A serine between an aspartate and a methionine marks this site on the acyl carrier protein of Pleionea mediterranea. In this protein family, the serine of that motif normally carries the phosphopantetheine arm.

The target sequence: MWNMTARDNWKVQSTAVTDRIAPNLVEDLLMSSINISQTVRQQLIETLSLDLTVDELTHDTPLLGNFPEFDSMAIVSVITGLEETFGFTAEDDDLTAEIFETVGSLVEFVAEKTQS

The starting design, a helical minibinder of 85 residues: SDEIDKLIEEAIELFKKMGFQRHFEEVVRKFKSRKDKVKILKLFEIHLEFLVKEYEEEGDDPEMLKELKEVYEKIKKFLKKIKAQ

All structures here are computed, so every effect on binding is a prediction rather than a measurement. Replacements are always in the binder, and each variant is built on and compared with the reference, the best design so far.

Q: Is the binder worse after F31A+E49Y+F50Y?

A: Yes, it is predicted to bind far worse. In the reference, loop residue Phe31 rests on target Val76 and Thr80. On helix 3, Phe50 covers target Leu64 and Gly65, while Glu49 has no regular partner. The variant yields no reliable complex, so the blame cannot be divided between the lost ring and the new tyrosines.

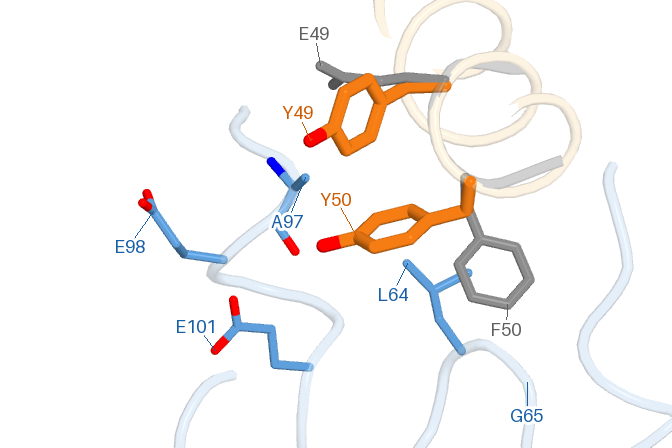
F50Y and E49Y are overlaid on the reference pose near target Leu64, Gly65 and Ala97, with old side chains gray, new ones orange and target residues blue. Dashes in these pictures mark polar contacts in a single prediction; some don't hold up in repeat predictions, and the text doesn't count them.

Q: Might F15N+K39R+F50S make it a weaker binder?

A: Yes, the prediction is weaker. Asn15 on helix 1 only grazes target Ser72, where phenylalanine packed. Arg39 on helix 3 keeps the salt bridge to target Glu83 and meets Leu95, but loses lysine's hydrogen bond to the Ala90 backbone. Ser50 reaches target Leu64 but not Gly65, and binder Phe31 and Val38 also lose contacts. Any of these losses could contribute.

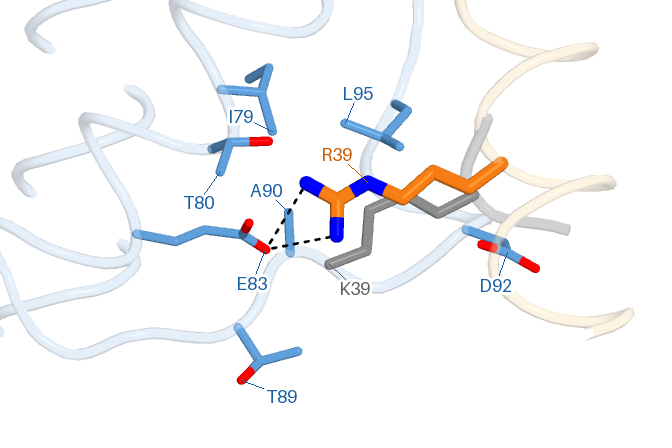
K39R is shown with target Glu83, Ala90 and Leu95.

Q: Could you say whether F50V is favourable for binding?

A: It is predicted to be unfavourable. Valine still touches target Leu64 but gives up Gly65. Glycine leaves backbone exposed for a flat ring to lie against, and the short, branched valine probably cannot cover as much.

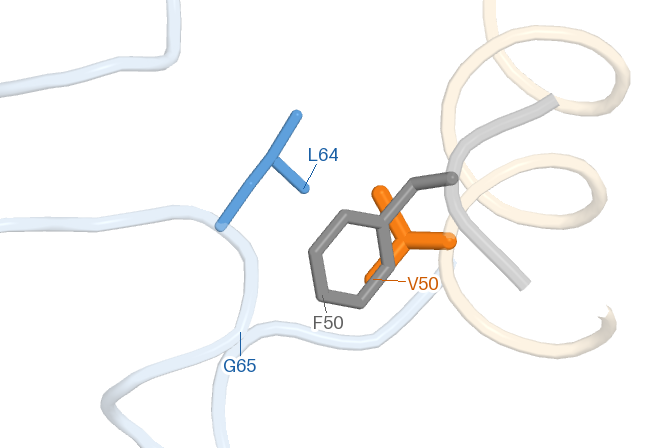
F50V is shown with target Leu64 and Gly65.

Q: Does the binder do worse after F15L+K39Y+F50M?

A: Yes, far worse in the prediction, with no dependable pose. The rings facing target Ser72 and Leu64 become aliphatic side chains, and Tyr39 lacks the charge that paired with target Glu83. Losing that salt bridge is a plausible cause, though it is not isolated here.

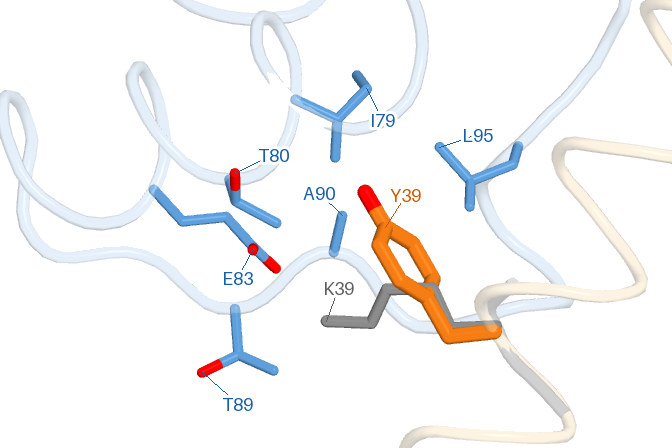
K39Y is overlaid on the reference pose near target Glu83, Ala90 and Leu95.

Q: I wonder whether I46T weakens binding?

A: Yes, it is predicted to weaken it greatly. Binder Ile46, on helix 3, nestles against target Leu95, Thr96, Ala97 and Phe100. Threonine keeps the branched shape but is smaller and brings a hydroxyl into this largely nonpolar patch, which may explain why no convincing complex forms.

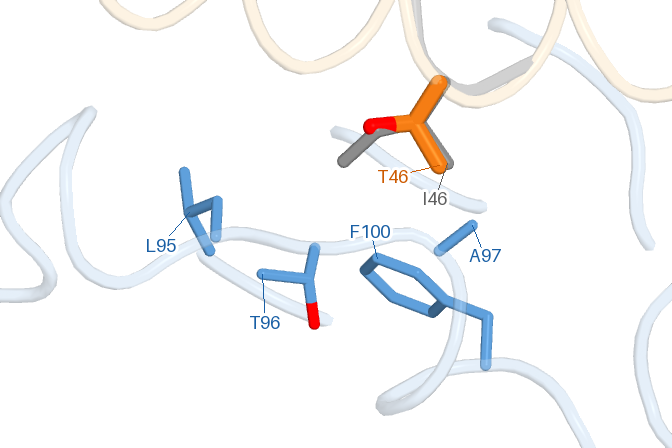
I46T is overlaid on the reference pose near target Leu95, Thr96, Ala97 and Phe100.

Q: Is I46W a favourable change?

A: No, the model finds it strongly unfavourable and cannot place the binder reliably. Tryptophan is hydrophobic, but its rigid double ring is probably too bulky for the space isoleucine fills beside target Leu95 and Phe100.

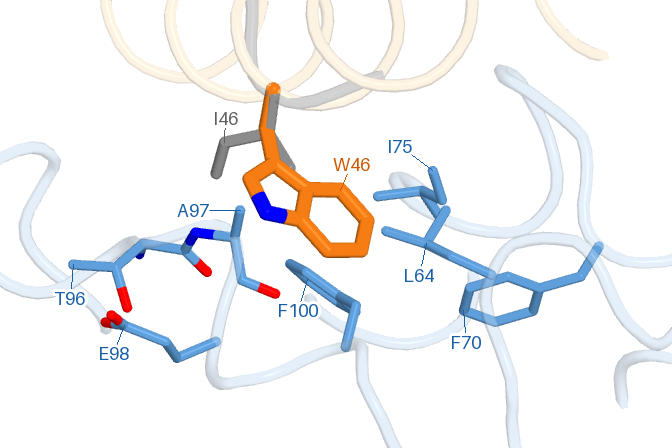
I46W is overlaid on the reference pose near target Ile75, Ala97 and Phe100.

Q: Is this a worse binder after H47Y?

A: No, it is expected to bind about the same. On helix 3, His47 packs against target Asp71, Ser72 and Ile75 and hydrogen bonds to Ser72. Tyrosine stays against Asp71 and Ser72 and gains Leu64, while giving up Ile75 and the bond. The trade appears even, and histidine stays.

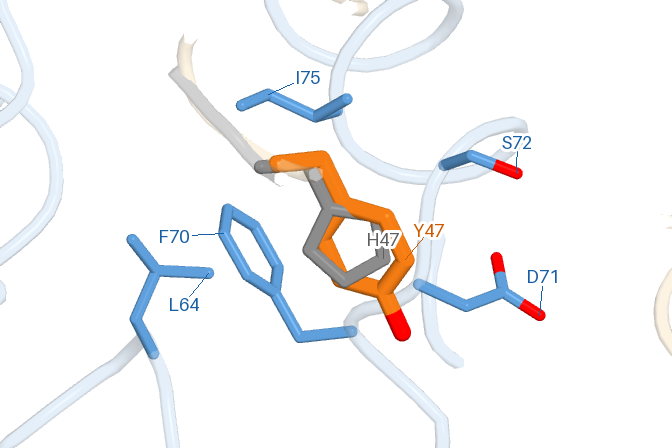
H47Y is shown with target Leu64, Asp71, Ser72 and Ile75.

Q: Might I46A make the binder weaker?

A: Yes, much weaker by prediction, and without a trustworthy pose. Alanine probably leaves a gap against target Leu95 and Phe100. Together with threonine and tryptophan, it suggests that this spot needs both nonpolar character and a closely matched size.

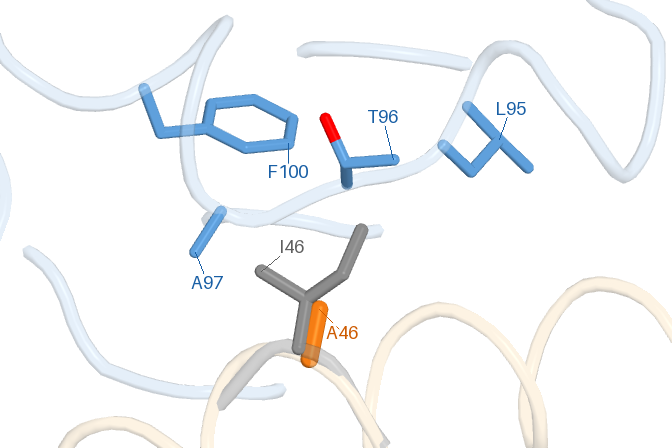
I46A is shown with target Leu95, Thr96, Ala97 and Phe100.

Q: Could you tell me whether F44W favours binding?

A: Yes, it is predicted to be strongly favourable. Phe44, on helix 3, packs only against target Val76. Tryptophan keeps that contact, extends to Ser72 and hydrogen bonds to its backbone. The indole NH, which phenylalanine lacks, likely helps fix the larger ring in place. Binder Phe20 gains target Ser72 and binder Ile40 gains Val76, while Phe31 leaves Val76 and His47 leaves Ile75. This variant becomes the reference.

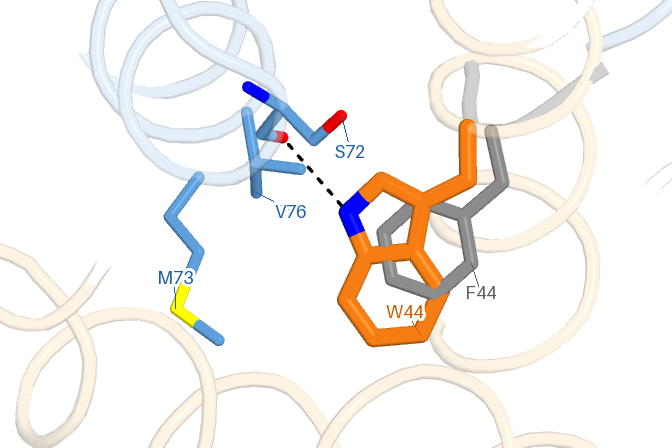
F44W is shown with target Ser72, Met73 and Val76.

Q: Does the binder fare worse after L43D?

A: Yes, its predicted binding is far worse. Leu43, on helix 3, sits in a hydrophobic pocket of target Ile75, Val76, Ile79, Leu95 and Phe100. Aspartate would bury a negative charge there with nothing to offset it, a likely reason that no credible pose remains.

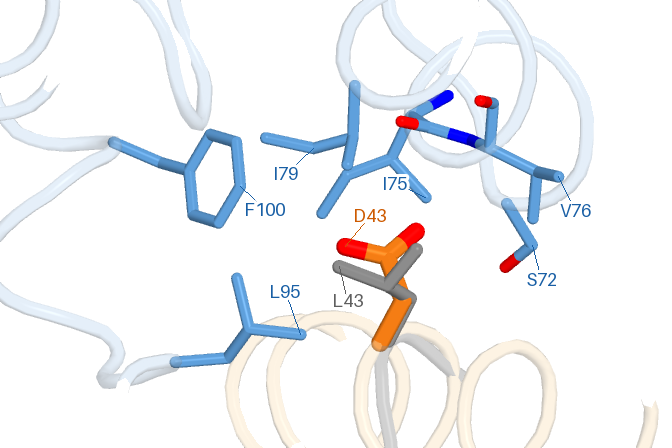
L43D is overlaid on the reference pose near target Ile75, Val76, Ile79, Leu95 and Phe100.

Q: I wonder whether I46V+F50W+K83I gives a weaker binder?

A: Yes, weaker in the model. Val46 keeps target Thr96, Ala97 and Phe100 but misses Leu95, and Trp50 covers the same target residues as phenylalanine. On helix 4, Ile83 forfeits lysine's salt bridge to target Asp93. Binder Lys35, Val38 and Lys42 also lose their hold on target Glu91 and Asp92. The acidic loop seems less well held, though no single replacement can be blamed.

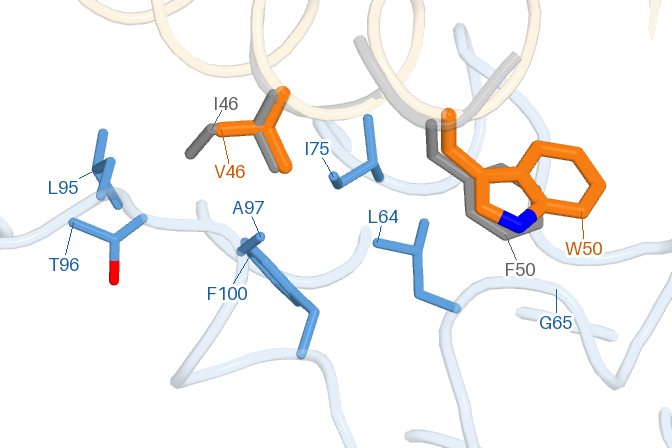
I46V and F50W are shown with target Leu64, Gly65, Leu95 and Phe100.

Q: Is Q21K+F31Q+M64I favourable?

A: It is predicted to be neutral, and the reference stands. Binder loop residues Gln21 and Phe31 and helix 4's Met64 have no consistent target contact in this reference, so there is little to lose. Lys21 merely brushes target Asp71 and Met73, Gln31 brushes Thr80, and Ile64 stays clear. Binder Val27 shifts from target Met73 to Ser77.

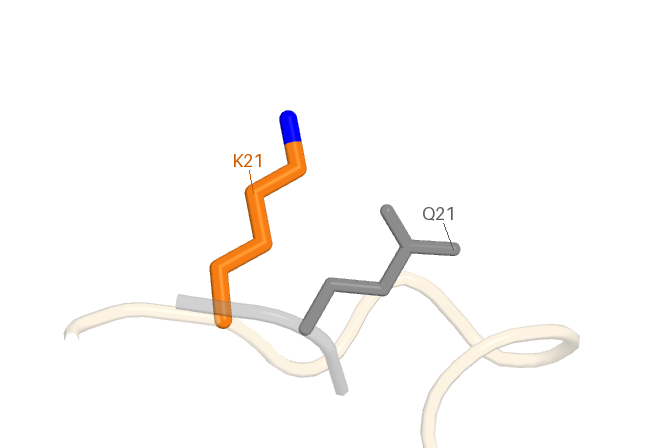
Q21K is shown with no target residue close enough to draw.

Q: Is the binder worse after H23Q+K30H+L51F?

A: Yes, the computed result is far worse, with no settled pose. On helix 2, His23 had packed against target Thr47, Met73 and Ala74, while Lys30 touched Thr80 and paired with Glu84. Histidine, usually uncharged, is a poor substitute in a salt bridge. Position 51 on helix 3, which only skimmed target Ser72, also gains bulk. These effects cannot be separated.

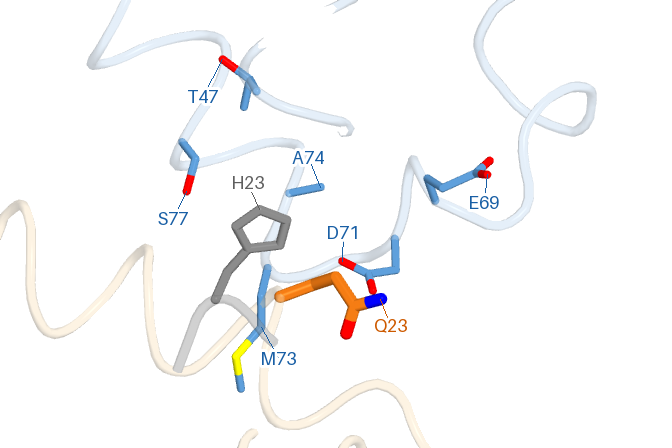
H23Q is overlaid on the reference pose near target Thr47, Met73 and Ala74.

Q: Might R22Q+F31Q+I40M weaken binding?

A: No, binding is predicted to be stronger. On helix 2, Gln22 gives up arginine's salt bridge to target Asp71 and its bond to the Glu69 backbone, and only grazes Met73. Neighbouring Gln21 now packs on target Asp71 and bonds to it through its own backbone. Gln31 reaches target Val76, which Met40 on helix 3 touches just as isoleucine did. Binder Phe24 gains target Thr47, while Val27 leaves Met73. The benefit may come from this repacking, but belongs to the set as a whole, which is carried into the new reference.

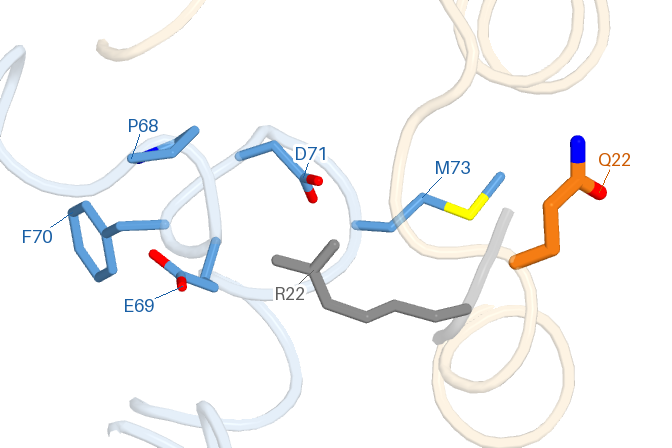
R22Q is shown with target Glu69, Asp71 and Met73.

Q: Could you say whether Q21K alone is favourable?

A: No, it is predicted to be unfavourable. In this reference, Gln21 packs against target Glu69 and Asp71 and hydrogen bonds with both. Lysine, despite its complementary charge, only brushes Asp71 and Met73, and binder Gln31 loses target Val76. The earlier neutral variant containing Q21K had no such bonds to lose, which may explain the difference.

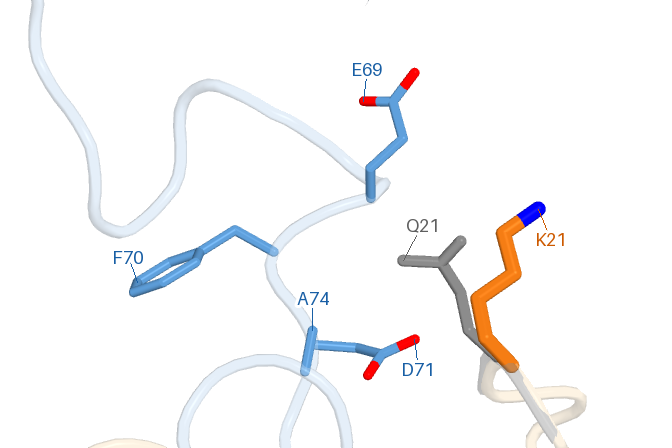
Q21K is shown with target Glu69, Phe70 and Asp71.

Q: Does the binder do worse after F24P+H47W+F50S?

A: No, predicted binding is about the same, so the reference stays. On helix 2, Pro24 keeps target Met73 but drops Thr47, Ala74 and Ser77. Ser50 loses target Gly65. Trp47 retains a bond to the target Phe70 backbone and gains Ile75, but loses histidine's bonds to Ser72. Its broader ring and rearranged packing around target Met73 and Val76 may compensate, though the contacts do not fully explain the tie.

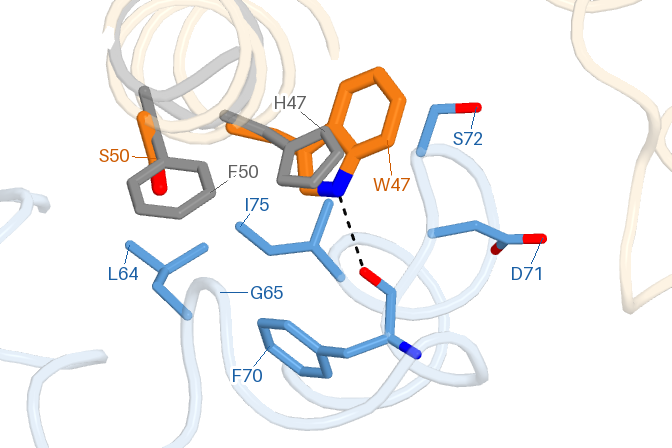
H47W and F50S are shown with target Leu64, Gly65, Ser72 and Ile75.

Q: I wonder whether Q22F+L43Y+I46S makes a weaker binder?

A: Yes, far weaker by prediction, and no reliable complex emerges. Gln22 had little target contact, but Tyr43 brings bulk and a hydroxyl to the pocket around target Ile79, and Ser46 removes nonpolar packing against Phe100. The single replacements at 43 and 46 make those positions the likelier causes.

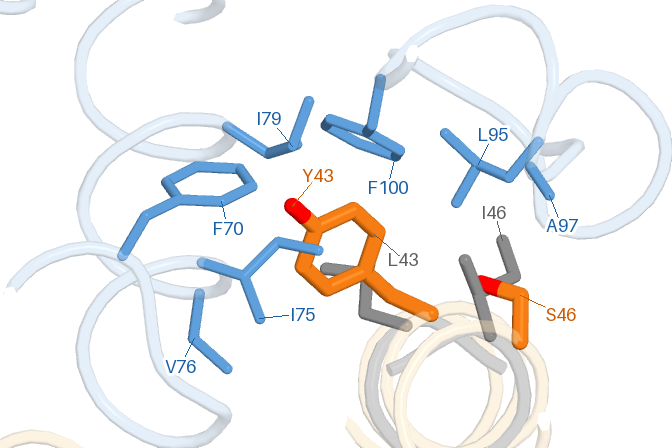
L43Y and I46S are overlaid on the reference pose near target Ile79, Leu95 and Phe100.

Q: Is F20A+Q21E+K35F a favourable change?

A: It is computed to be neutral and is not kept. In the loop, Ala20 meets target Met73 instead of Asp71 and Ser72, and Glu21 loses glutamine's hydrogen bonds. On helix 3, Phe35 trades a salt bridge with target Glu91 for packing on Thr89 and Glu91. Binder His47 also gains target Leu64. New packing may offset the lost polar contacts.

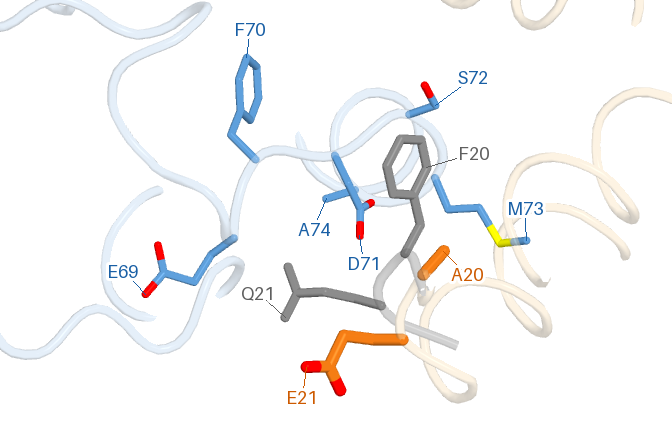
Q21E and F20A are shown with target Glu69, Asp71, Ser72 and Met73.

Q: Is the binder worse after K39R alone?

A: Yes, it is predicted to bind worse. Arginine preserves the salt bridge to target Glu83 and the contact with Leu95, but loses both the packing and the backbone hydrogen bond at Ala90. Binder Phe24 also slips off target Thr47, Ala74 and Ser77, despite small gains elsewhere. Lysine's compact tip seems to serve Glu83 and Ala90 together in a way that the broad guanidinium does not.

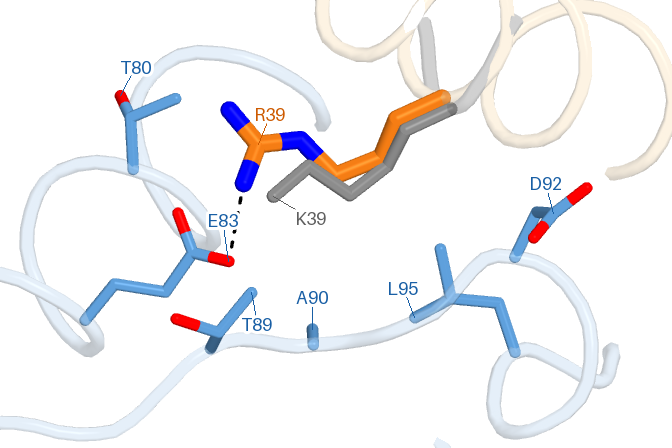
K39R is shown with target Glu83, Ala90 and Leu95.

The best design overall carries F44W and R22Q+F31Q+I40M, and is predicted to bind far better than the start, with a confidently modelled interface.

Its sequence: SDEIDKLIEEAIELFKKMGFQQHFEEVVRKQKSRKDKVKMLKLWEIHLEFLVKEYEEEGDDPEMLKELKEVYEKIKKFLKKIKAQ

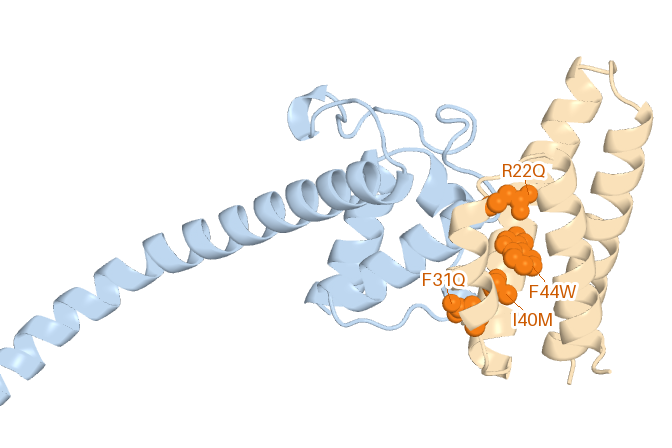
The final complex shows the target in pale blue, the binder in pale orange and the side chains changed from the start as orange spheres.

For this target, the predictions favour a binder whose helix 3 carries the interface. Medium-sized aliphatic side chains, Leu43 and Ile46, suit the hydrophobic surface around target Ile75, Ile79, Leu95 and Phe100. Tryptophan at 44 packs on target Val76 and bonds to the Ser72 backbone. Position 47 accepts histidine or tyrosine, and Phe50 covers target Leu64 and Gly65 better than valine does.

Around that core, the models favour Lys39 between target Glu83 and Ala90, and Gln21 where it can bond to target Glu69 and Asp71. Binder Lys35 and Lys83 pair with target Glu91 and Asp93, though neither is tested alone. The predictions argue against a negative charge at 43, against polar, tiny or bulky side chains at 46, and against assuming that a suitable charge can replace a well-placed hydrogen bond.